Engineer: What surface does the binder cover on this target, a MarR-family transcriptional regulator from Planifilum? Here are the sequences.

Target: MNPEEQTDGQPREIWRAFWRVNTYLRKIAHKTATDNRLSLPQFFLLVMIGPLESTTQKQLGQMTRFPKSTLSQAVEGLVQAGILDRRPVEENRREMQLTLTDKGKAMYENIRRRKDYANNVFEAAVRTLSEKEQKELLDYLGRIESYLEKALREQGE

Starting binder: SKDFDPVVMLLIIEYYAYQQAGVDPELFDSGNLPDDTFDRLSDEQKKKFLEGFSDSRRNLLRIISQ

Here is the predicted structure of the unmutated complex.
């Protein structure tokens, strides 16, 4: 599918609706970052590190694909704010081990629980639909997914 | 596996995809990326966006499922 097509029709309106939903989720996430005095890359790292028991700066770079300078600056800012602890990995001193401090863990957990956190806002938005409507939406998306998976398989042969 | 936030994962993927398309990171960081940014991309930029999006999504899912 070519997303640049802008002719009228319900399929194109549905595609634009996905983009609009994503746009609002991004704006909500940005507000969370600024409310916590974080840059957007810092906020992304905090939320990515939160569920991990341990990670490295190398692993975060692989996960996010942030430019090296963006990653380094975001990590440094989180360390200076007392949110992240950074230590050389004992077996490979070129790698930096990254762990949330107690302050960082508390911040991550507080963000997750707030009603204005993007994931929670999205869940609340979905709950404005009836249970039947939610099941139908899942079914519709599943049908589209199945068609796309089949199309990709046939083209990659 | 880990309890990663799917909304934030999607935003990270999008952040990378726009960078691959040559979009100024400041527009993204400011939270004021215009709603029609994708539509305004050239055909070449759209291709780079979609390739970046697919690559980042595949990479992220592979890593977090380990």
């Amino acid at each position: 599918m070519n997303p640049e097509e802008q002719t009228d029709g319900q399929p194109r309106e549905i595609w634009r609706a996905f983009w609009r939903v994503n746009t609002y989720l991004r704006k909500i996430a940005h507000k969370t970052a600024t409310d916590n005095r974080l840059s957007l890359p810092q906020f992304f790292l905090l939320v990515m590190i939160g569920p991990l028991e341990s990670t490295t700066q190398k692993q975060l770079g692989q996960m996010t694909r942030f430019p090296k300078s963006t990653l380094s600056q975001a990590v440094e800012g989180l360390v200076q704010a007392g949110i992240l602890d950074r230590r050389p990995v004992e077996e490979n001193r070129r790698e930096m081990q990254l762990t949330l401090t107690d302050k960082g863990k508390a911040m991550y957990e507080n963000i997750r629980r707030r009603k204005d956190y993007a994931n929670n806002v999205f869940e609340a938005a979905v709950r404005t639909l009836s249970e039947k409507e939610q099941k139908e939406l899942l079914d519709y998306l599943g049908r589209i997914e199945s068609y796309l998976e089949k199309a990709l398989r046939e083209q990659g042969e | 596996s880990k309890d990663f936030d799917p909304v934030v994962m999607l935003l990270i993927i999008e952040y990378y995809a726009y960078q691959q398309a040559g979009v100024d990171p400041e527009l993204f960081d400011s939270g004021n990326l215009p709603d029609d940014t994708f539509d305004r991309l050239s055909d070449e930029q759209k291709k780079k966006f979609l390739e970046g999006f697919s690559d980042s999504r595949r990479n992220l899912l592979r890593i977090i499922s380990q």

Analyst: It covers a mostly helical surface, where aromatic and aliphatic side chains lie among positively charged ones. All the structures and binding outcomes here are computed, not measured.

Engineer: Each trial alters the template, our best design so far. What comes of Q19E and L50I? Binder Q19, in helix 1, rests on target P67, while binder L50 has no lasting contact.

Analyst: Predicted binding is about level. The glutamate still meets P67, suggesting that this contact tolerates a charge.

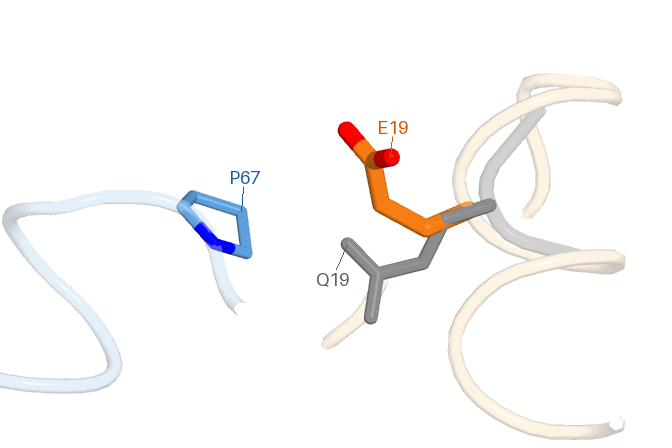
Q19E beside target P67, with the old side chain gray, the new one orange and target residues blue. Each close-up shows one of several predicted models, with close polar atoms joined by dashes; only those that persist from model to model count as bonds in the text.

Engineer: Next come D3Y, E14N and F38H. D3 forms a salt bridge with target R112, E14 bonds to target N22 and R26, and F38 lies against target W19.

Analyst: The prediction hardly moves. Both salt bridges go, while the asparagine keeps N22 and the histidine keeps W19. Neither bridge appears essential.

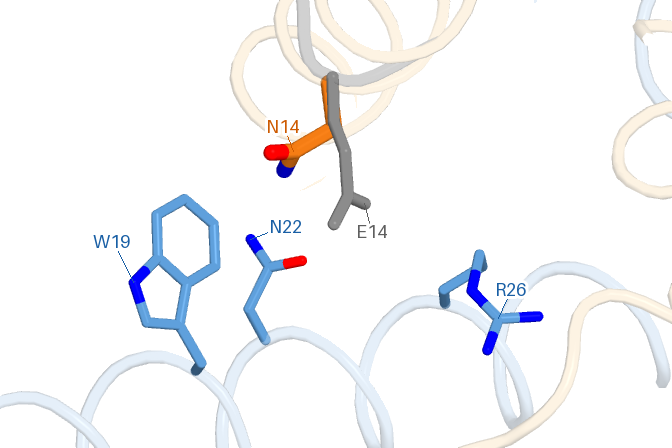
E14N with target W19, N22 and R26.

Engineer: And D5Q, L33F and I63L? D5, in the opening loop, touches target V47, Y117 and N119. L33 meets target R26, and I63 target Q62 and M63.

Analyst: That design is predicted to bind more weakly. The glutamine hydrogen-bonds to target Y108, Y117 and N119, but the leucine loses Q62, and binder F4 leaves target P51, L52 and M63. The longer side chain may unsettle the loop.

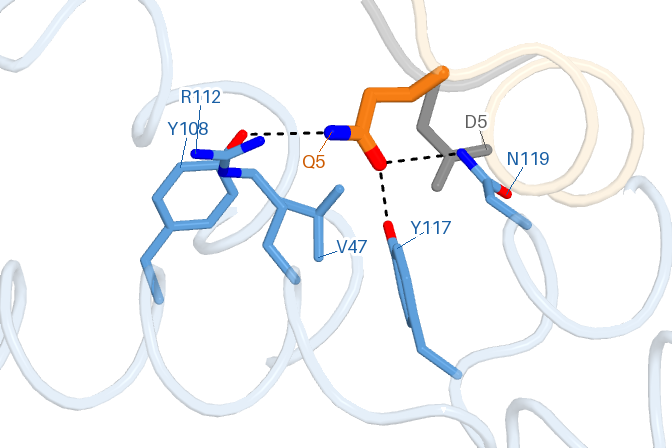
D5Q with target V47, Y108, R112, Y117 and N119.

Engineer: What about keeping that charge with D5E, alongside D43Y, which is away from the target?

Analyst: It gives a predicted loss. The glutamate makes the same hydrogen bonds as the glutamine, while binder D3 loses target R112 and binder F4 loses target P51. The added bonds may come at the neighbors' expense.

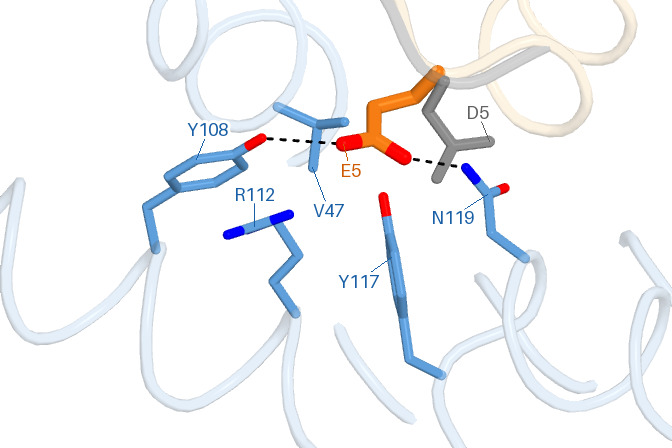
D5E with target V47, Y108, R112, Y117 and N119.

Engineer: Then F28Y and D55S? F28, in helix 2, sits against target R26, L40 and F44. D55, in helix 3, pairs with target R65.

Analyst: This pair is predicted to bind more tightly and becomes the template. The tyrosine keeps the ring's contacts, the serine hydrogen-bonds to R65, and binder V8 reaches target M48. A hydroxyl may suit a ring bordering arginine, but either swap could be responsible.

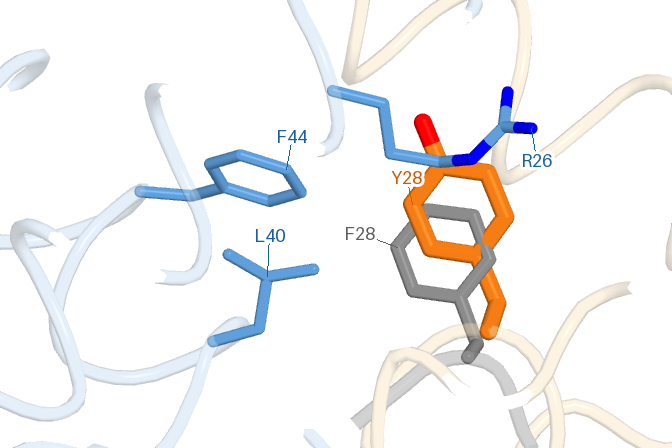
F28Y with target R26, L40 and F44.

Engineer: How about L11F, I12V and L61Y? In helix 1, L11 touches target L25, R26 and F44, and I12 touches target F44, M48 and T64. L61 makes no contact.

Analyst: There is little predicted change, so the template stays. The phenylalanine adds target A29, and the valine keeps the isoleucine's partners. This greasy patch seems to accept different hydrophobic sizes.

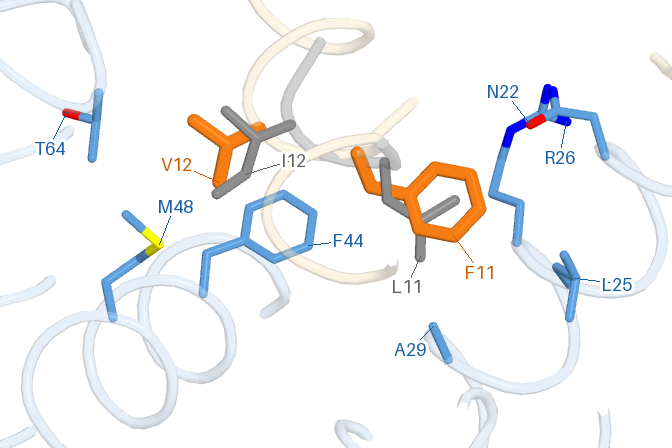
L11F and I12V with target N22, L25, R26, A29, F44, M48 and T64.

Engineer: What of K2H and R57I? K2 leans on target L52, and R57 forms a salt bridge with target E145.

Analyst: Binding is predicted to weaken. The histidine keeps L52, but the isoleucine cannot pair with E145, and binder V8 slips off target M48. The lost charge pair is one possible cause.

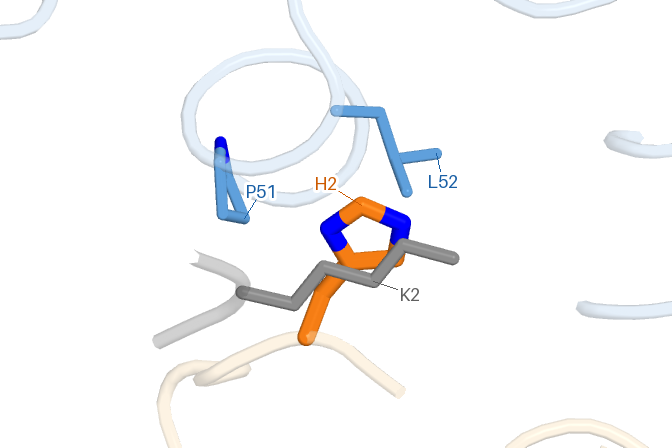
K2H with target P51 and L52.

Engineer: Now take Y16R, D29T and L61Q. Y16 lies along target R65, D29 touches target P41, and L61 is free of the target.

Analyst: The predicted result is a draw. The arginine hydrogen-bonds to the backbone of target Q62 and M63, and the threonine adds target F66. Putting a positive charge near R65 may offset those additions.

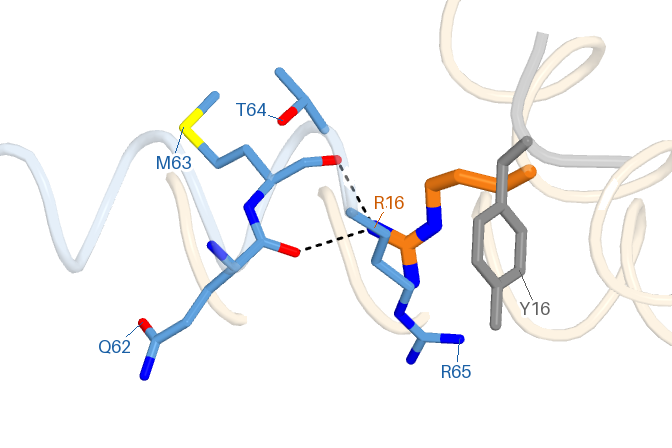
Y16R with target Q62, M63, T64 and R65.

Engineer: What happens with D5N and M9S? D5 still meets target V47, Y117 and N119, and M9 grazes target M48.

Analyst: The model predicts a loss. The asparagine bonds to Y117 and N119, but the serine leaves M48, binder D3 loses target R112, and binder F4 loses target P51 and L52. Asparagine is about aspartate's size, so length alone cannot explain the loop's shifts.

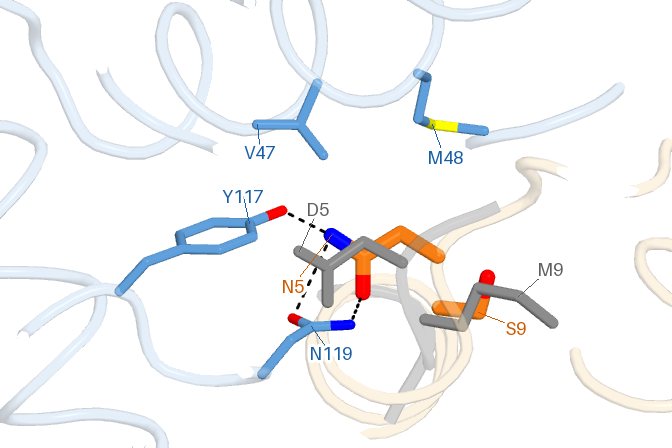
D5N and M9S with target V47, M48, Y117 and N119.

Engineer: And D3V, F53N and I63R? D3 pairs with target R112, F53 brushes target F18, and I63 rests on target Q62 and M63.

Analyst: Together they are predicted to bind more weakly. The arginine keeps both partners and hydrogen-bonds to Q62, but the R112 bridge and F18 contact vanish. Binder R62 also ends up near target R65, so repulsion may contribute.

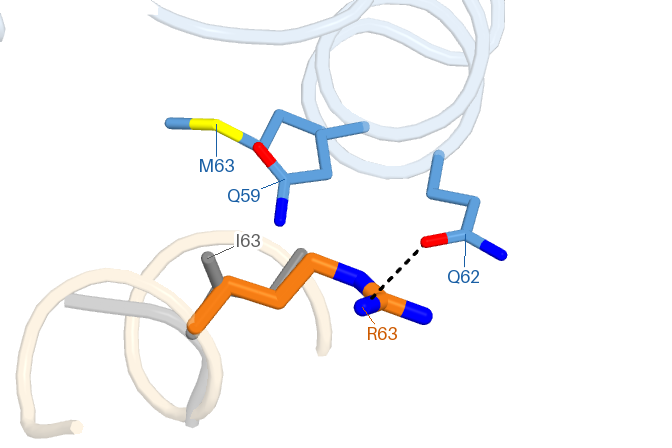
I63R with target Q59, Q62 and M63.

Engineer: What about E14V and R57M, at the residues bridging to target R26 and E145?

Analyst: Predicted binding holds steady. The valine touches target N22, and both bridges disappear. That weakens the case for E145 explaining the earlier loss with R57I.

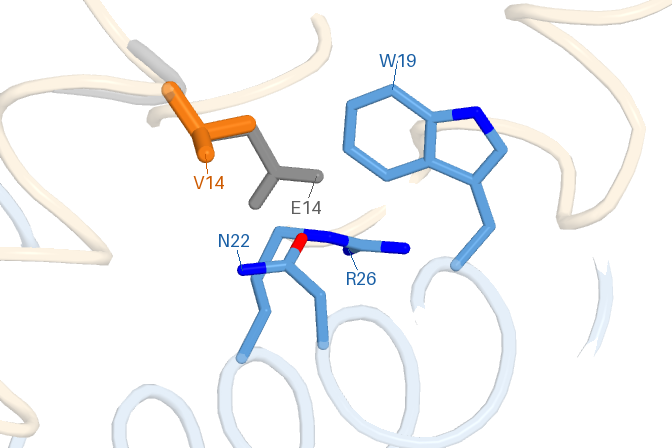
E14V with target W19, N22 and R26.

Engineer: Next are F4R and F38R. F4 nestles among target M48, P51, L52 and M63, and F38 meets target W15 and W19.

Analyst: Those bring a predicted loss. The arginine at 4 only skims P51, and the one at 38 keeps just W19. Charged side chains probably cover these nonpolar patches less well than rings.

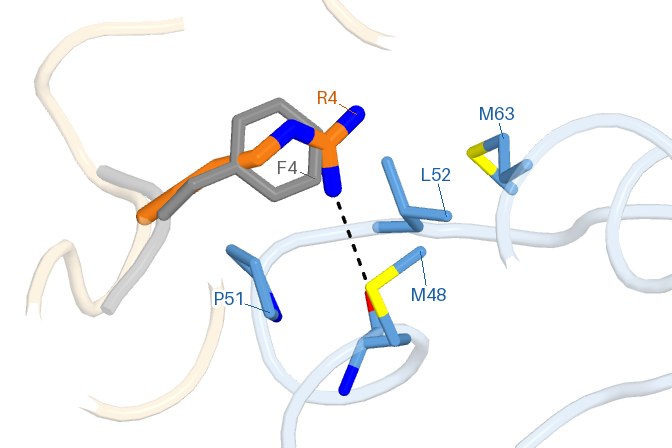
F4R with target M48, P51, L52 and M63.

Engineer: How do M9A, Y28F and L50F fare? M9 grazes target M48, Y28 touches target R26, L40 and F44, and L50 now meets target W15.

Analyst: Weaker binding is predicted. The ring at 50 keeps W15, but the alanine loses M48 and the ring at 28 loses F44. This fits a preference for tyrosine at 28 without isolating it.

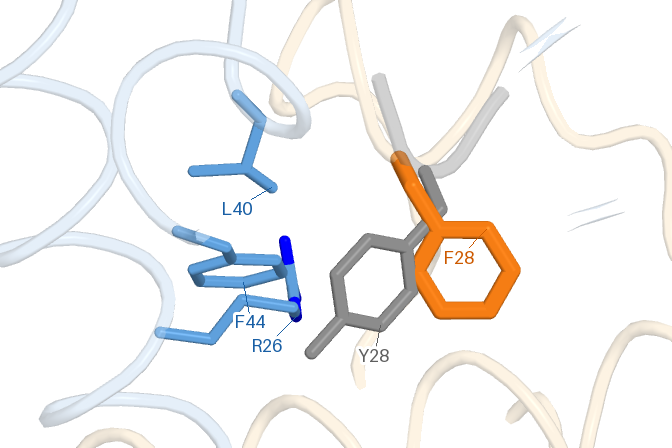
Y28F with target R26, L40 and F44.

Engineer: Then D5S, Y15R and P25L? D5 contacts target V47, Y117 and N119, Y15 touches target F66, and binder P25 in helix 2 has no partner.

Analyst: The predicted gain is large, and this becomes the template. The serine keeps only a hydrogen bond to N119, the arginine lies against F66, and the leucine stays off the target. The contacts don't explain the gain. A small serine might ease the loop's fit, or replacing proline might steady the helix.

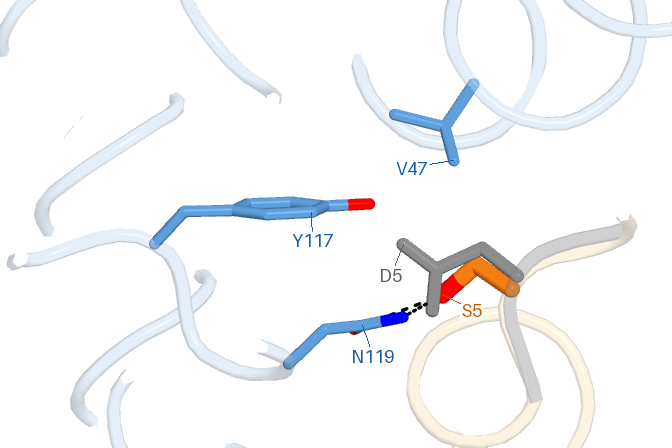
D5S with target V47, Y117 and N119.

Engineer: What of F4W, E14A and Y28H? F4 sits among target M48, P51, L52 and M63, E14 bonds to target N22 and R26, and Y28 contacts target R26, L40 and H30.

Analyst: That design is predicted to bind far more weakly. The tryptophan keeps the same partners, the alanine merely brushes N22, and the histidine retains only R26. Since earlier swaps at 14 were tolerated, I suspect the smaller, more polar ring at 28, though tryptophan's bulk could matter too.

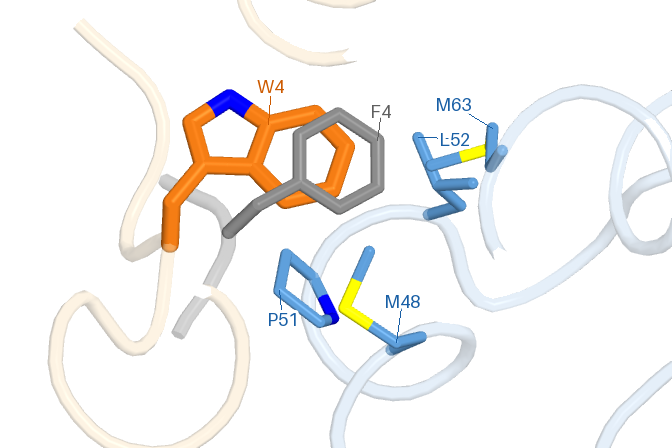
F4W with target M48, P51, L52 and M63.

Engineer: And L33V with F49I? Loop residue L33 now only skims target R26, and F49, in helix 3, lies against target W19.

Analyst: A large predicted loss follows. The valine still skims R26, but the isoleucine does not reach W19. Losing that aromatic pairing is the likelier cause, although either swap might disturb the binder's fold.

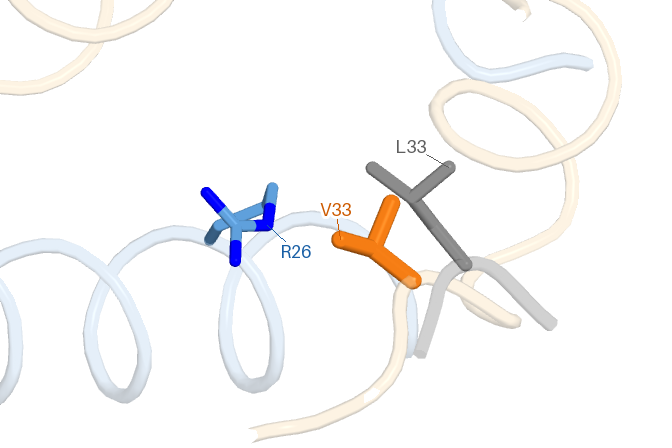
L33V with target R26.

Engineer: What about L10A and E14Q? L10 brushes target N22, and E14 bonds to target N22 and R26.

Analyst: Predicted binding is essentially unchanged. The alanine loses contact, and the glutamine keeps the N22 hydrogen bond without the salt bridge. The charge at 14 again looks dispensable.

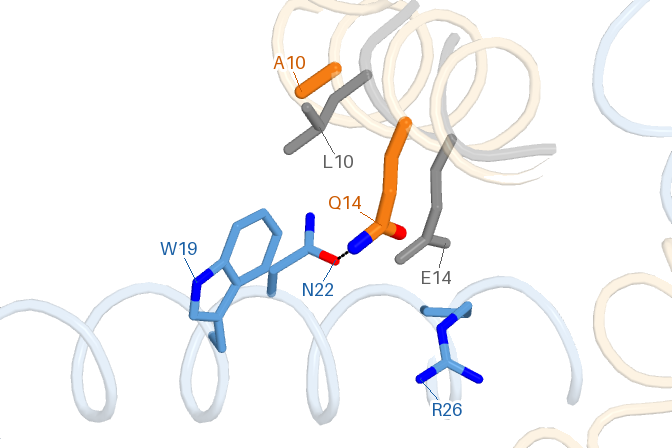
E14Q and L10A with target W19, N22 and R26.

Engineer: Which design is best overall?

Analyst: It is the template carrying F28Y and D55S plus D5S, Y15R and P25L. It is predicted to bind far more tightly than the start, with a confidently modelled interface.

Final binder: SKDFSPVVMLLIIERYAYQQAGVDLELYDSGNLPDDTFDRLSDEQKKKFLEGFSSSRRNLLRIISQ

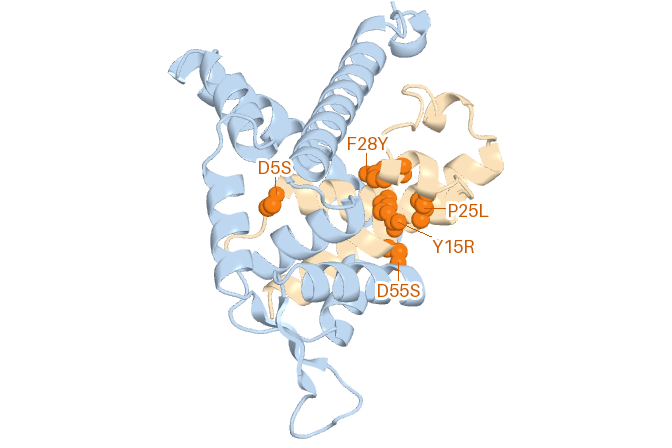
The final complex, with the target pale blue, the binder pale orange and side chains that differ from the start as orange spheres.

Engineer: So what does this target want from a binder?

Analyst: The predictions favor hydrophobic coverage, with the caution that no swap appears alone. That means phenylalanine at binder position 4 for target M48, P51, L52 and M63, nonpolar side chains at 8, 11 and 12 around target F44, tyrosine at 28 against target R26 and L40, and phenylalanine at 49 against target W19. Isoleucine at 63 covers target Q62 and M63.

The favored design also has small serines at 5 and 55, bonding to target N119 and R65, with arginine at 15 and leucine at 25. Position 14 is permissive, and the salt bridges tested seem optional. The predictions argue against glutamine, glutamate or asparagine at 5, arginine or tryptophan at 4, histidine at 28 and isoleucine at 49, and against trading nonpolar contact for extra hydrogen bonds.